# A minibinder against a pseudouridine synthase

The starting design is a 70-residue minibinder with three helices, modelled against a pseudouridine synthase from Gammaproteobacteria.

Target: AGQEMSKTYHAIVRGWREEAGELDYALKVELDKIADKFASQEKEAQDAITLYKPLAKVEVPYSTGKFPTTRYGLMELKPKTGRKHQLRRHMAHLRHPIVGDTTHGDGKHNKLFREEFDAPRLLLHASELRFVHPYTQQEVVIRA

Starting design: MKRFSRRDGKEELKAMIRFLKDPSKEELIREFFKAFYPMAGKSDKDDPEVRRKLEELIDEFVDFLDPDVW

Helix 1 lies across the target's I12, V58, L74 and F117. Helix 2 covers the target's F131 and H133, helix 3 runs past its M5, K7 and L129, and the binder's tail hydrogen-bonds to the backbone of its H85, L87 and R88. All structures and outcomes here are computed, not measured. Each design is made from the best so far, the working design, and compared with it.

## Helices 2 and 3

Given D8W, F64R and P67F, the design is expected to bind far worse than the start. F64 in helix 3 packs against the target's K7, Y9, A126, E128 and L129, whereas arginine only grazes M5 and K7. The new aromatics find contacts, but the pose shifts. Losing the phenyl ring is a plausible cause, though it is not isolated.

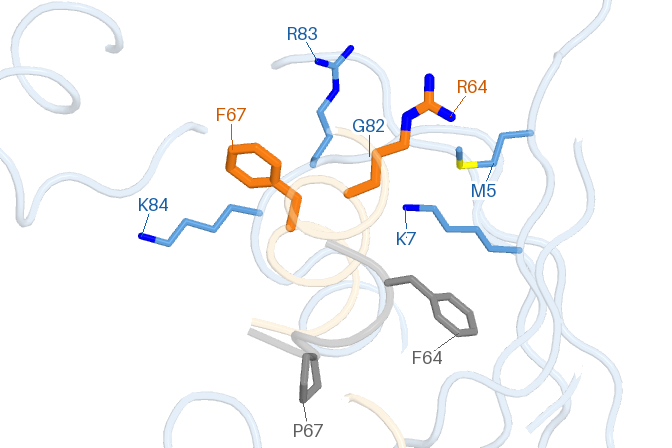
F64R and P67F near target M5, K7 and K84, with the old binder laid onto the new pose, old side chains gray, new ones orange and target residues blue. Here and below, any dashes link polar atoms that lie close in one sampled model; the text goes by what most predictions agree on, which may be fewer bonds.

With K14R and F36M, the binder is predicted to bind better, and this becomes the working design. Arginine keeps the lysine's contact with the target's F117. In helix 2, methionine stays on the target's F131 and trades packing on H133 for a backbone hydrogen bond. Its flexibility may help, but neither substitution can be credited alone.

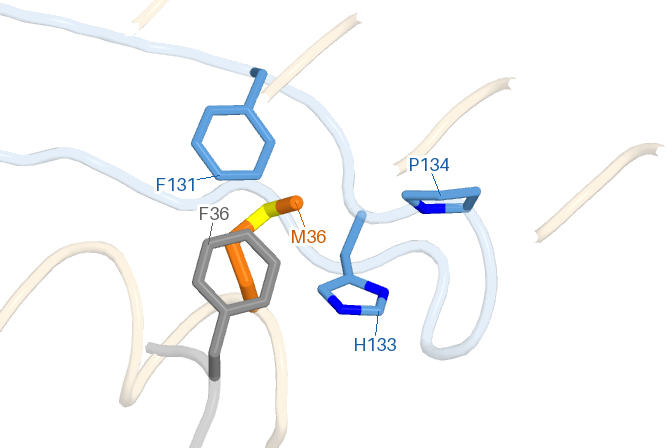
F36M beside target F131, H133 and P134.

For R3T, E49D and F61Y, the predicted effect is unfavorable. Binder positions 3 and 49 make no steady contact before or after. In helix 3, tyrosine packs on the target's L129 as phenylalanine does, so its hydroxyl may be unwelcome in these nonpolar surroundings.

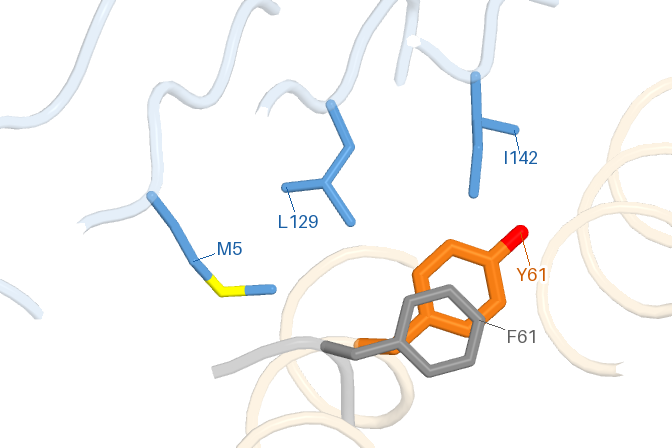
F61Y among target M5, L129 and I142.

## Helix 1 and the loops

Given K21E, P23V and K53I, the variant is expected to surpass the working design, and it takes over. At the end of helix 1, glutamate gives up a backbone hydrogen bond to the target's H125 and forms a salt bridge with R121, a sensible charge match. Valine packs on the target's S127 and A144, replacing proline's H125 and A144 contacts. Isoleucine stays against the target's P134. Any of them could contribute.

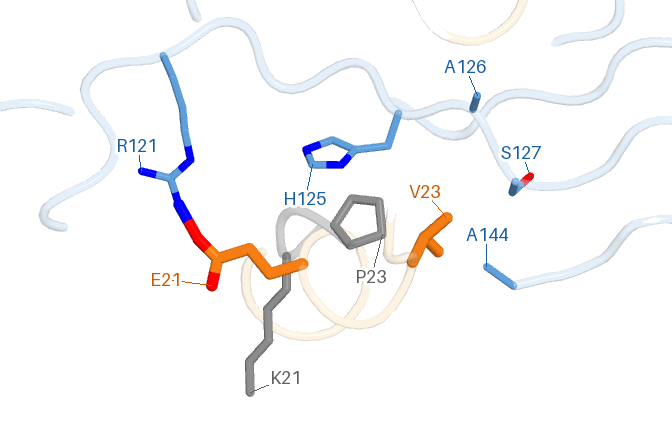
P23V and K21E near target R121, H125, S127 and A144, with the old binder laid onto the new pose.

If the binder is given E12N and K45E, it is predicted to bind about the same. Asparagine loosens helix 1's contact with the target's V58, and the loop glutamate only brushes its Y135. Both positions look peripheral, and neither substitution is kept.

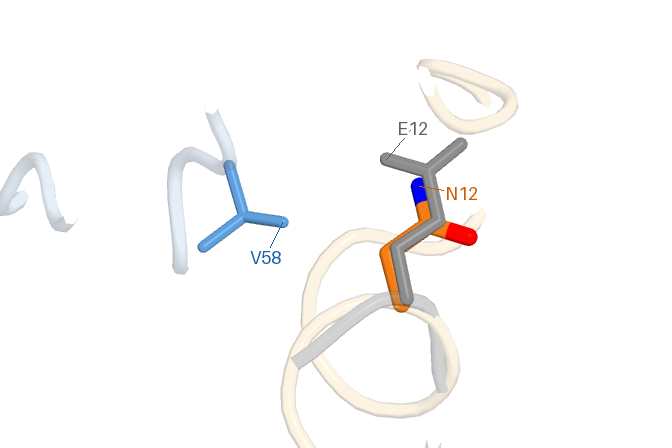
E12N beside target V58.

The computed call on S5E, L20I and M36L is neutral, so the working design stands. Binder position 5 stays clear of the target. Isoleucine fills the same site among the target's H10, A11, I12, L74, L123 and H125, without the backbone hydrogen bond to H125. Leucine covers the target's F131 as methionine does. Similar hydrophobic side chains seem interchangeable here.

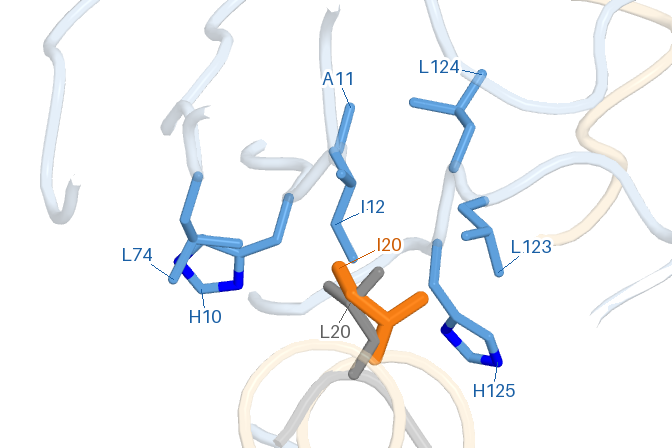
L20I among target H10, A11, I12, L74, L123 and H125.

With K10V, E12F and W70T, the variant is expected to fall short of the working design. In helix 1, valine trades the target's Y62 for V60, and phenylalanine adds A56. At the tail, threonine keeps the hydrogen bond to the target's Y9 but loses tryptophan's packing on K7, P79, T81 and G82 and the backbone bond to R88. Which change costs most is unclear.

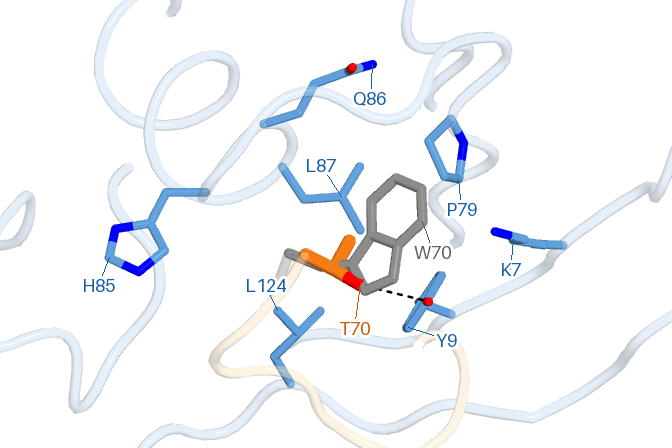
W70T near target K7, Y9, P79 and L87.

## The hydrophobic face and the tail

Given F32Y, E60N and F64Y, the binder is predicted to bind far worse. Y32 in helix 2 stays on the target's F131 and adds I142. In helix 3, asparagine loses the salt bridge to the target's K7, while Y64 gains hydrogen bonds to the backbone of its T8, S127 and E128. These may not repay the lost charge pair and the cost of taking hydroxyls out of water.

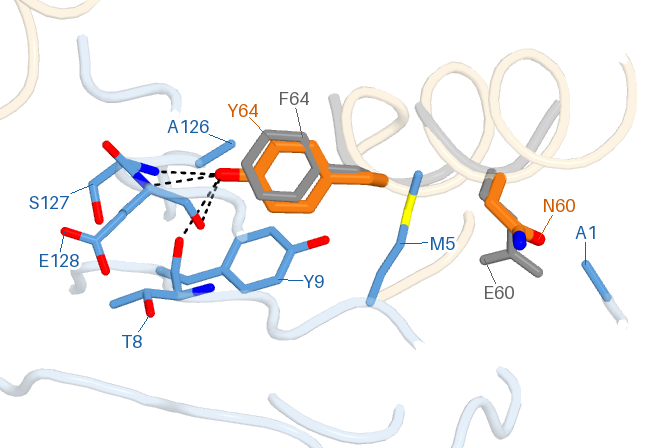
F64Y and E60N near target M5, T8, Y9, S127 and E128.

For K10W and L13W, the predicted effect is strongly unfavorable. Both tryptophans lose contact with the target's F117, and W13 also leaves V60 and F113. The binder's M16 comes off the target's I12, A56 and V58, suggesting that the bulky rings keep helix 1 from seating.

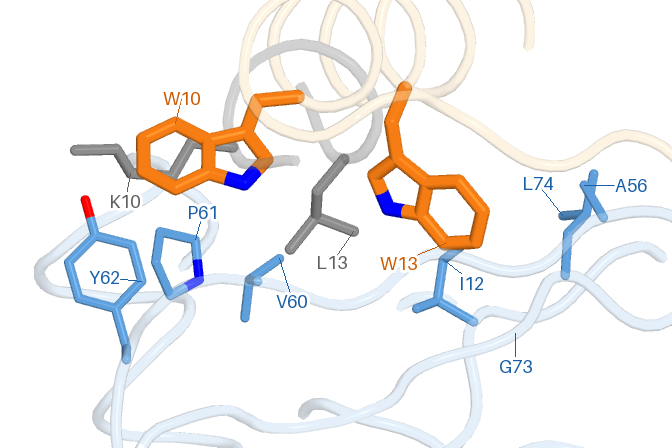
L13W and K10W near target I12, V60, P61 and Y62.

Given L20I, P67V and W70Q, the variant is expected to bind better, and it becomes the working design. Valine packs on the target's Y9, L124 and H125, where proline offers only a backbone hydrogen bond to R88. Glutamine sheds much of tryptophan's packing but keeps the bonds to the target's Y9 and, unlike threonine, R88. The binder's D63 gains a salt bridge to the target's K7. Isoleucine keeps leucine's packing and was earlier part of a neutral design, so the tail is the likelier source of the gain.

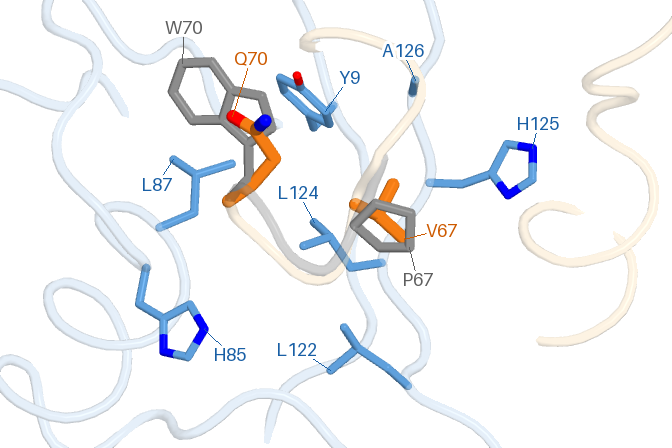
W70Q and P67V near target Y9, L87, L124 and H125.

With L28S and F32Y, the binder is predicted to bind far worse. L28 in helix 2 spans the target's A126, I142, R143 and A144, while serine reaches only A144. Tyrosine keeps the contacts with the target's F131 and I142. Both make a hydrophobic patch more polar, and F32Y now appears in two large setbacks, though never alone.

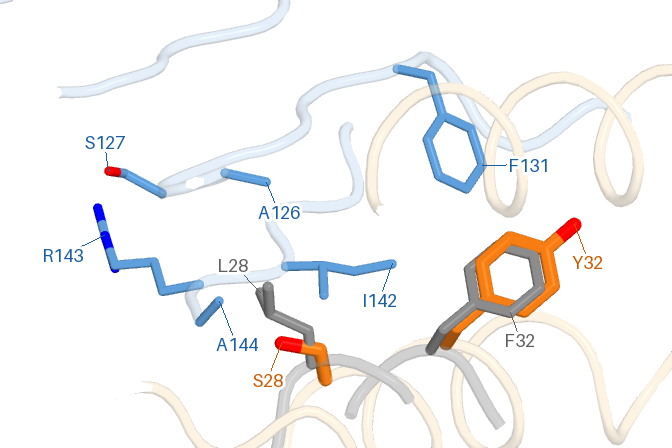
L28S and F32Y near target A126, F131, I142 and A144.

The computed call on L13V, E56I and F64Y is unfavorable. The shorter valine loses the target's Y72, and binder position 56 remains marginal. Y64 again bonds to the target's backbone, and again the design falls behind, which suggests that this site prefers a plain phenyl ring.

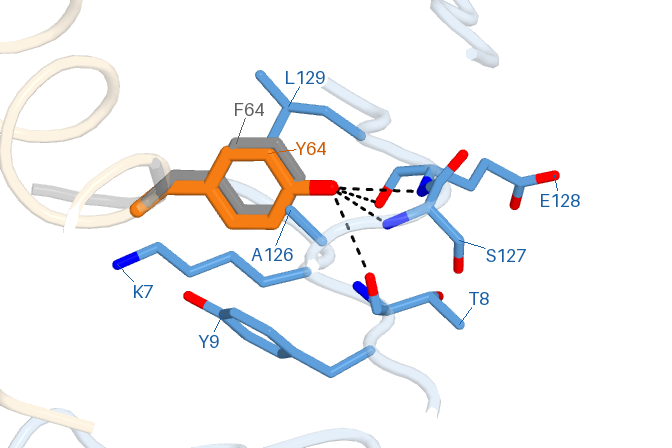
F64Y among target K7, T8, Y9, S127, E128 and L129.

## The helices and their margins

Given M16L and F61Y, the variant is expected to trail the working design. Leucine keeps methionine's contacts with the target's I12, A56, V58 and L74, and tyrosine stays on its L129. The contacts do not explain the drop, though F61Y is shared with an earlier setback.

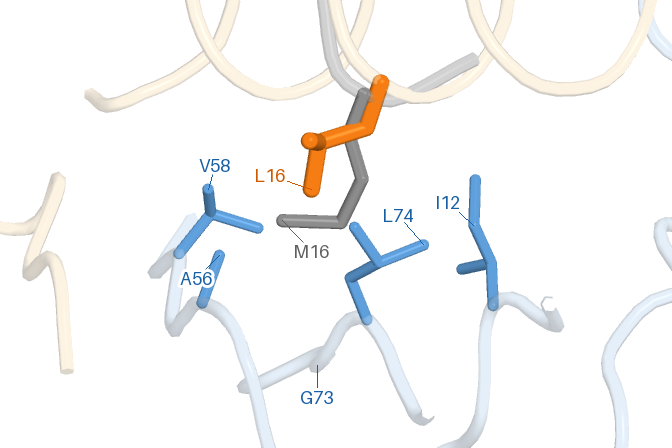
M16L among target I12, A56, V58 and L74.

With R3T, K10L and V50Y, the binder is predicted to bind no differently. Leucine trades the target's P61 for V60 while holding both Y62 and F117, which neither valine nor tryptophan does. Threonine reaches the target's W16 and K57, and tyrosine its Y135. These added edge contacts bring no net gain and are not kept.

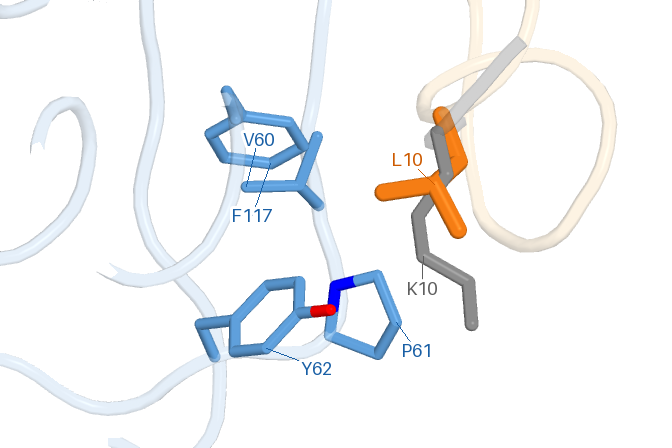
K10L near target V60, P61, Y62 and F117.

For R3T, L28M and V69S, the predicted effect is neutral. This time threonine makes no steady contact. Methionine loses the target's A126 but keeps I142, R143 and A144, so another long hydrophobic side chain seems adequate. Binder position 69 bonds to the target's H85 through its backbone, which serine does equally well.

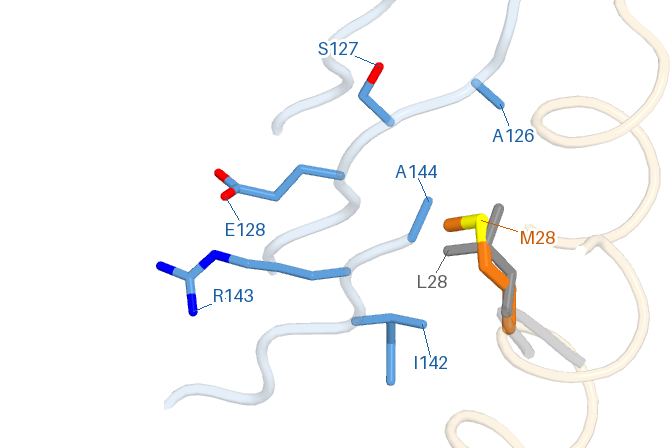
L28M near target A126, I142, R143 and A144.

Given V50I, E60R and F64I, the variant is expected to fall far short of the working design. I50 only grazes the target's Y135. Arginine bonds to the backbone of the target's Q3 but brings positive charge near K7, whose salt bridges with the binder's E60 and D63 both vanish. I64 loses the ring's packing on the target's Y9, A126 and E128. Both charge and shape probably matter.

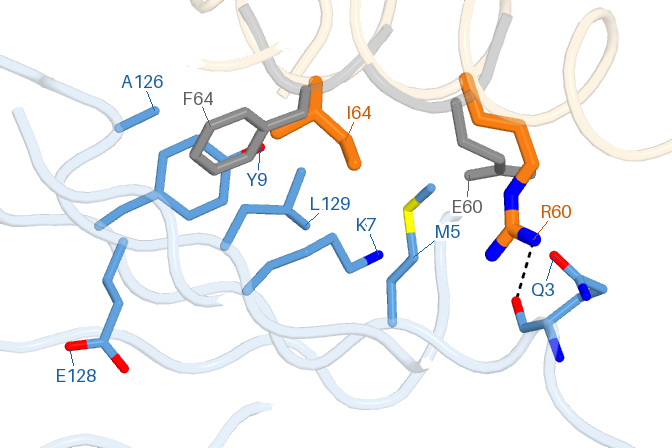
F64I and E60R near target Q3, K7, Y9 and L129.

If the binder is given F19Y, A40V and D44V, it is predicted to bind about the same. Tyrosine in helix 1 keeps the packing on the target's H10 and L74. Binder positions 40 and 44 make no steady contact before or after.

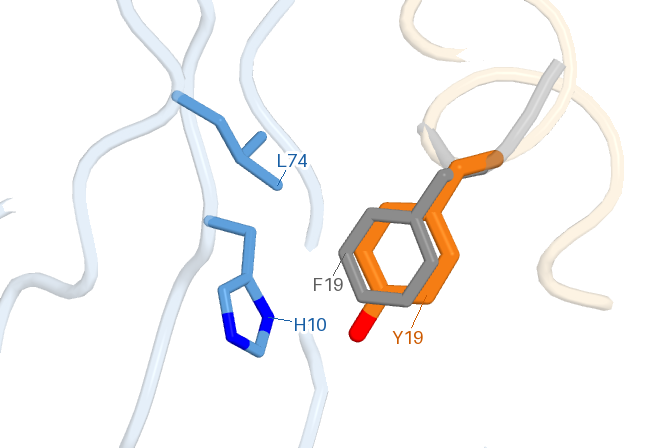
F19Y beside target H10 and L74.

The computed call on S5E, F19Y and V69S is neutral. Y19 now also hydrogen-bonds to the target's H10, with no evident benefit. E5 stays clear of the target, and S69 keeps the backbone bond to its H85.

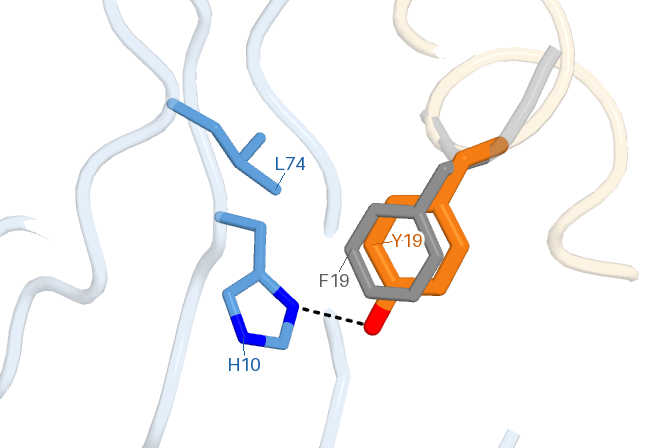
F19Y with target H10 and L74.

## What the target wants

The best design overall carries K14R, L20I, K21E, P23V, F36M, K53I, P67V and W70Q. It is predicted to bind far better than the start, with a confidently modelled interface.

Final design: MKRFSRRDGKEELRAMIRFIEDVSKEELIREFFKAMYPMAGKSDKDDPEVRRILEELIDEFVDFLDVDVQ

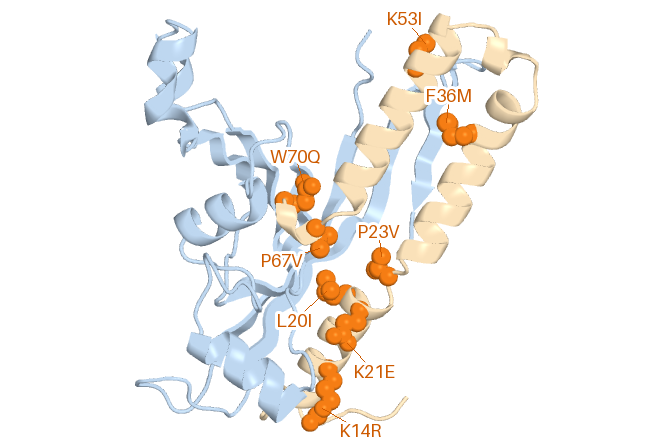
The final complex, with the target pale blue, the binder pale orange and side chains that differ from the start as orange spheres.

The predictions favor a hydrophobic face with closely fitted side chains. On helix 1, that means L13, M16, I17 and leucine or isoleucine at 20, covering the target from I12 and V58 to F117. On helix 2, it means leucine or methionine at 28 and 36, with F32, over the target's F131, I142 and A144. On helix 3, it means F61 and F64 against the target's L129; every design replacing F64 is predicted to be worse.

Around this face, the predictions favor acids at binder positions 21, 60 and 63, opposite the target's R121 and K7. The favored tail has valine at 67 and keeps its backbone bonds to the target's H85 through R88, without needing tryptophan.

Although these substitutions were only tried in combination, the predictions argue against tyrosine at binder positions 32, 61 and 64, enlarging or shortening L13, serine at 28, and removing the acid at 60. Tyrosine at 19 is tolerated, and extra contacts at the margins offer little predicted benefit.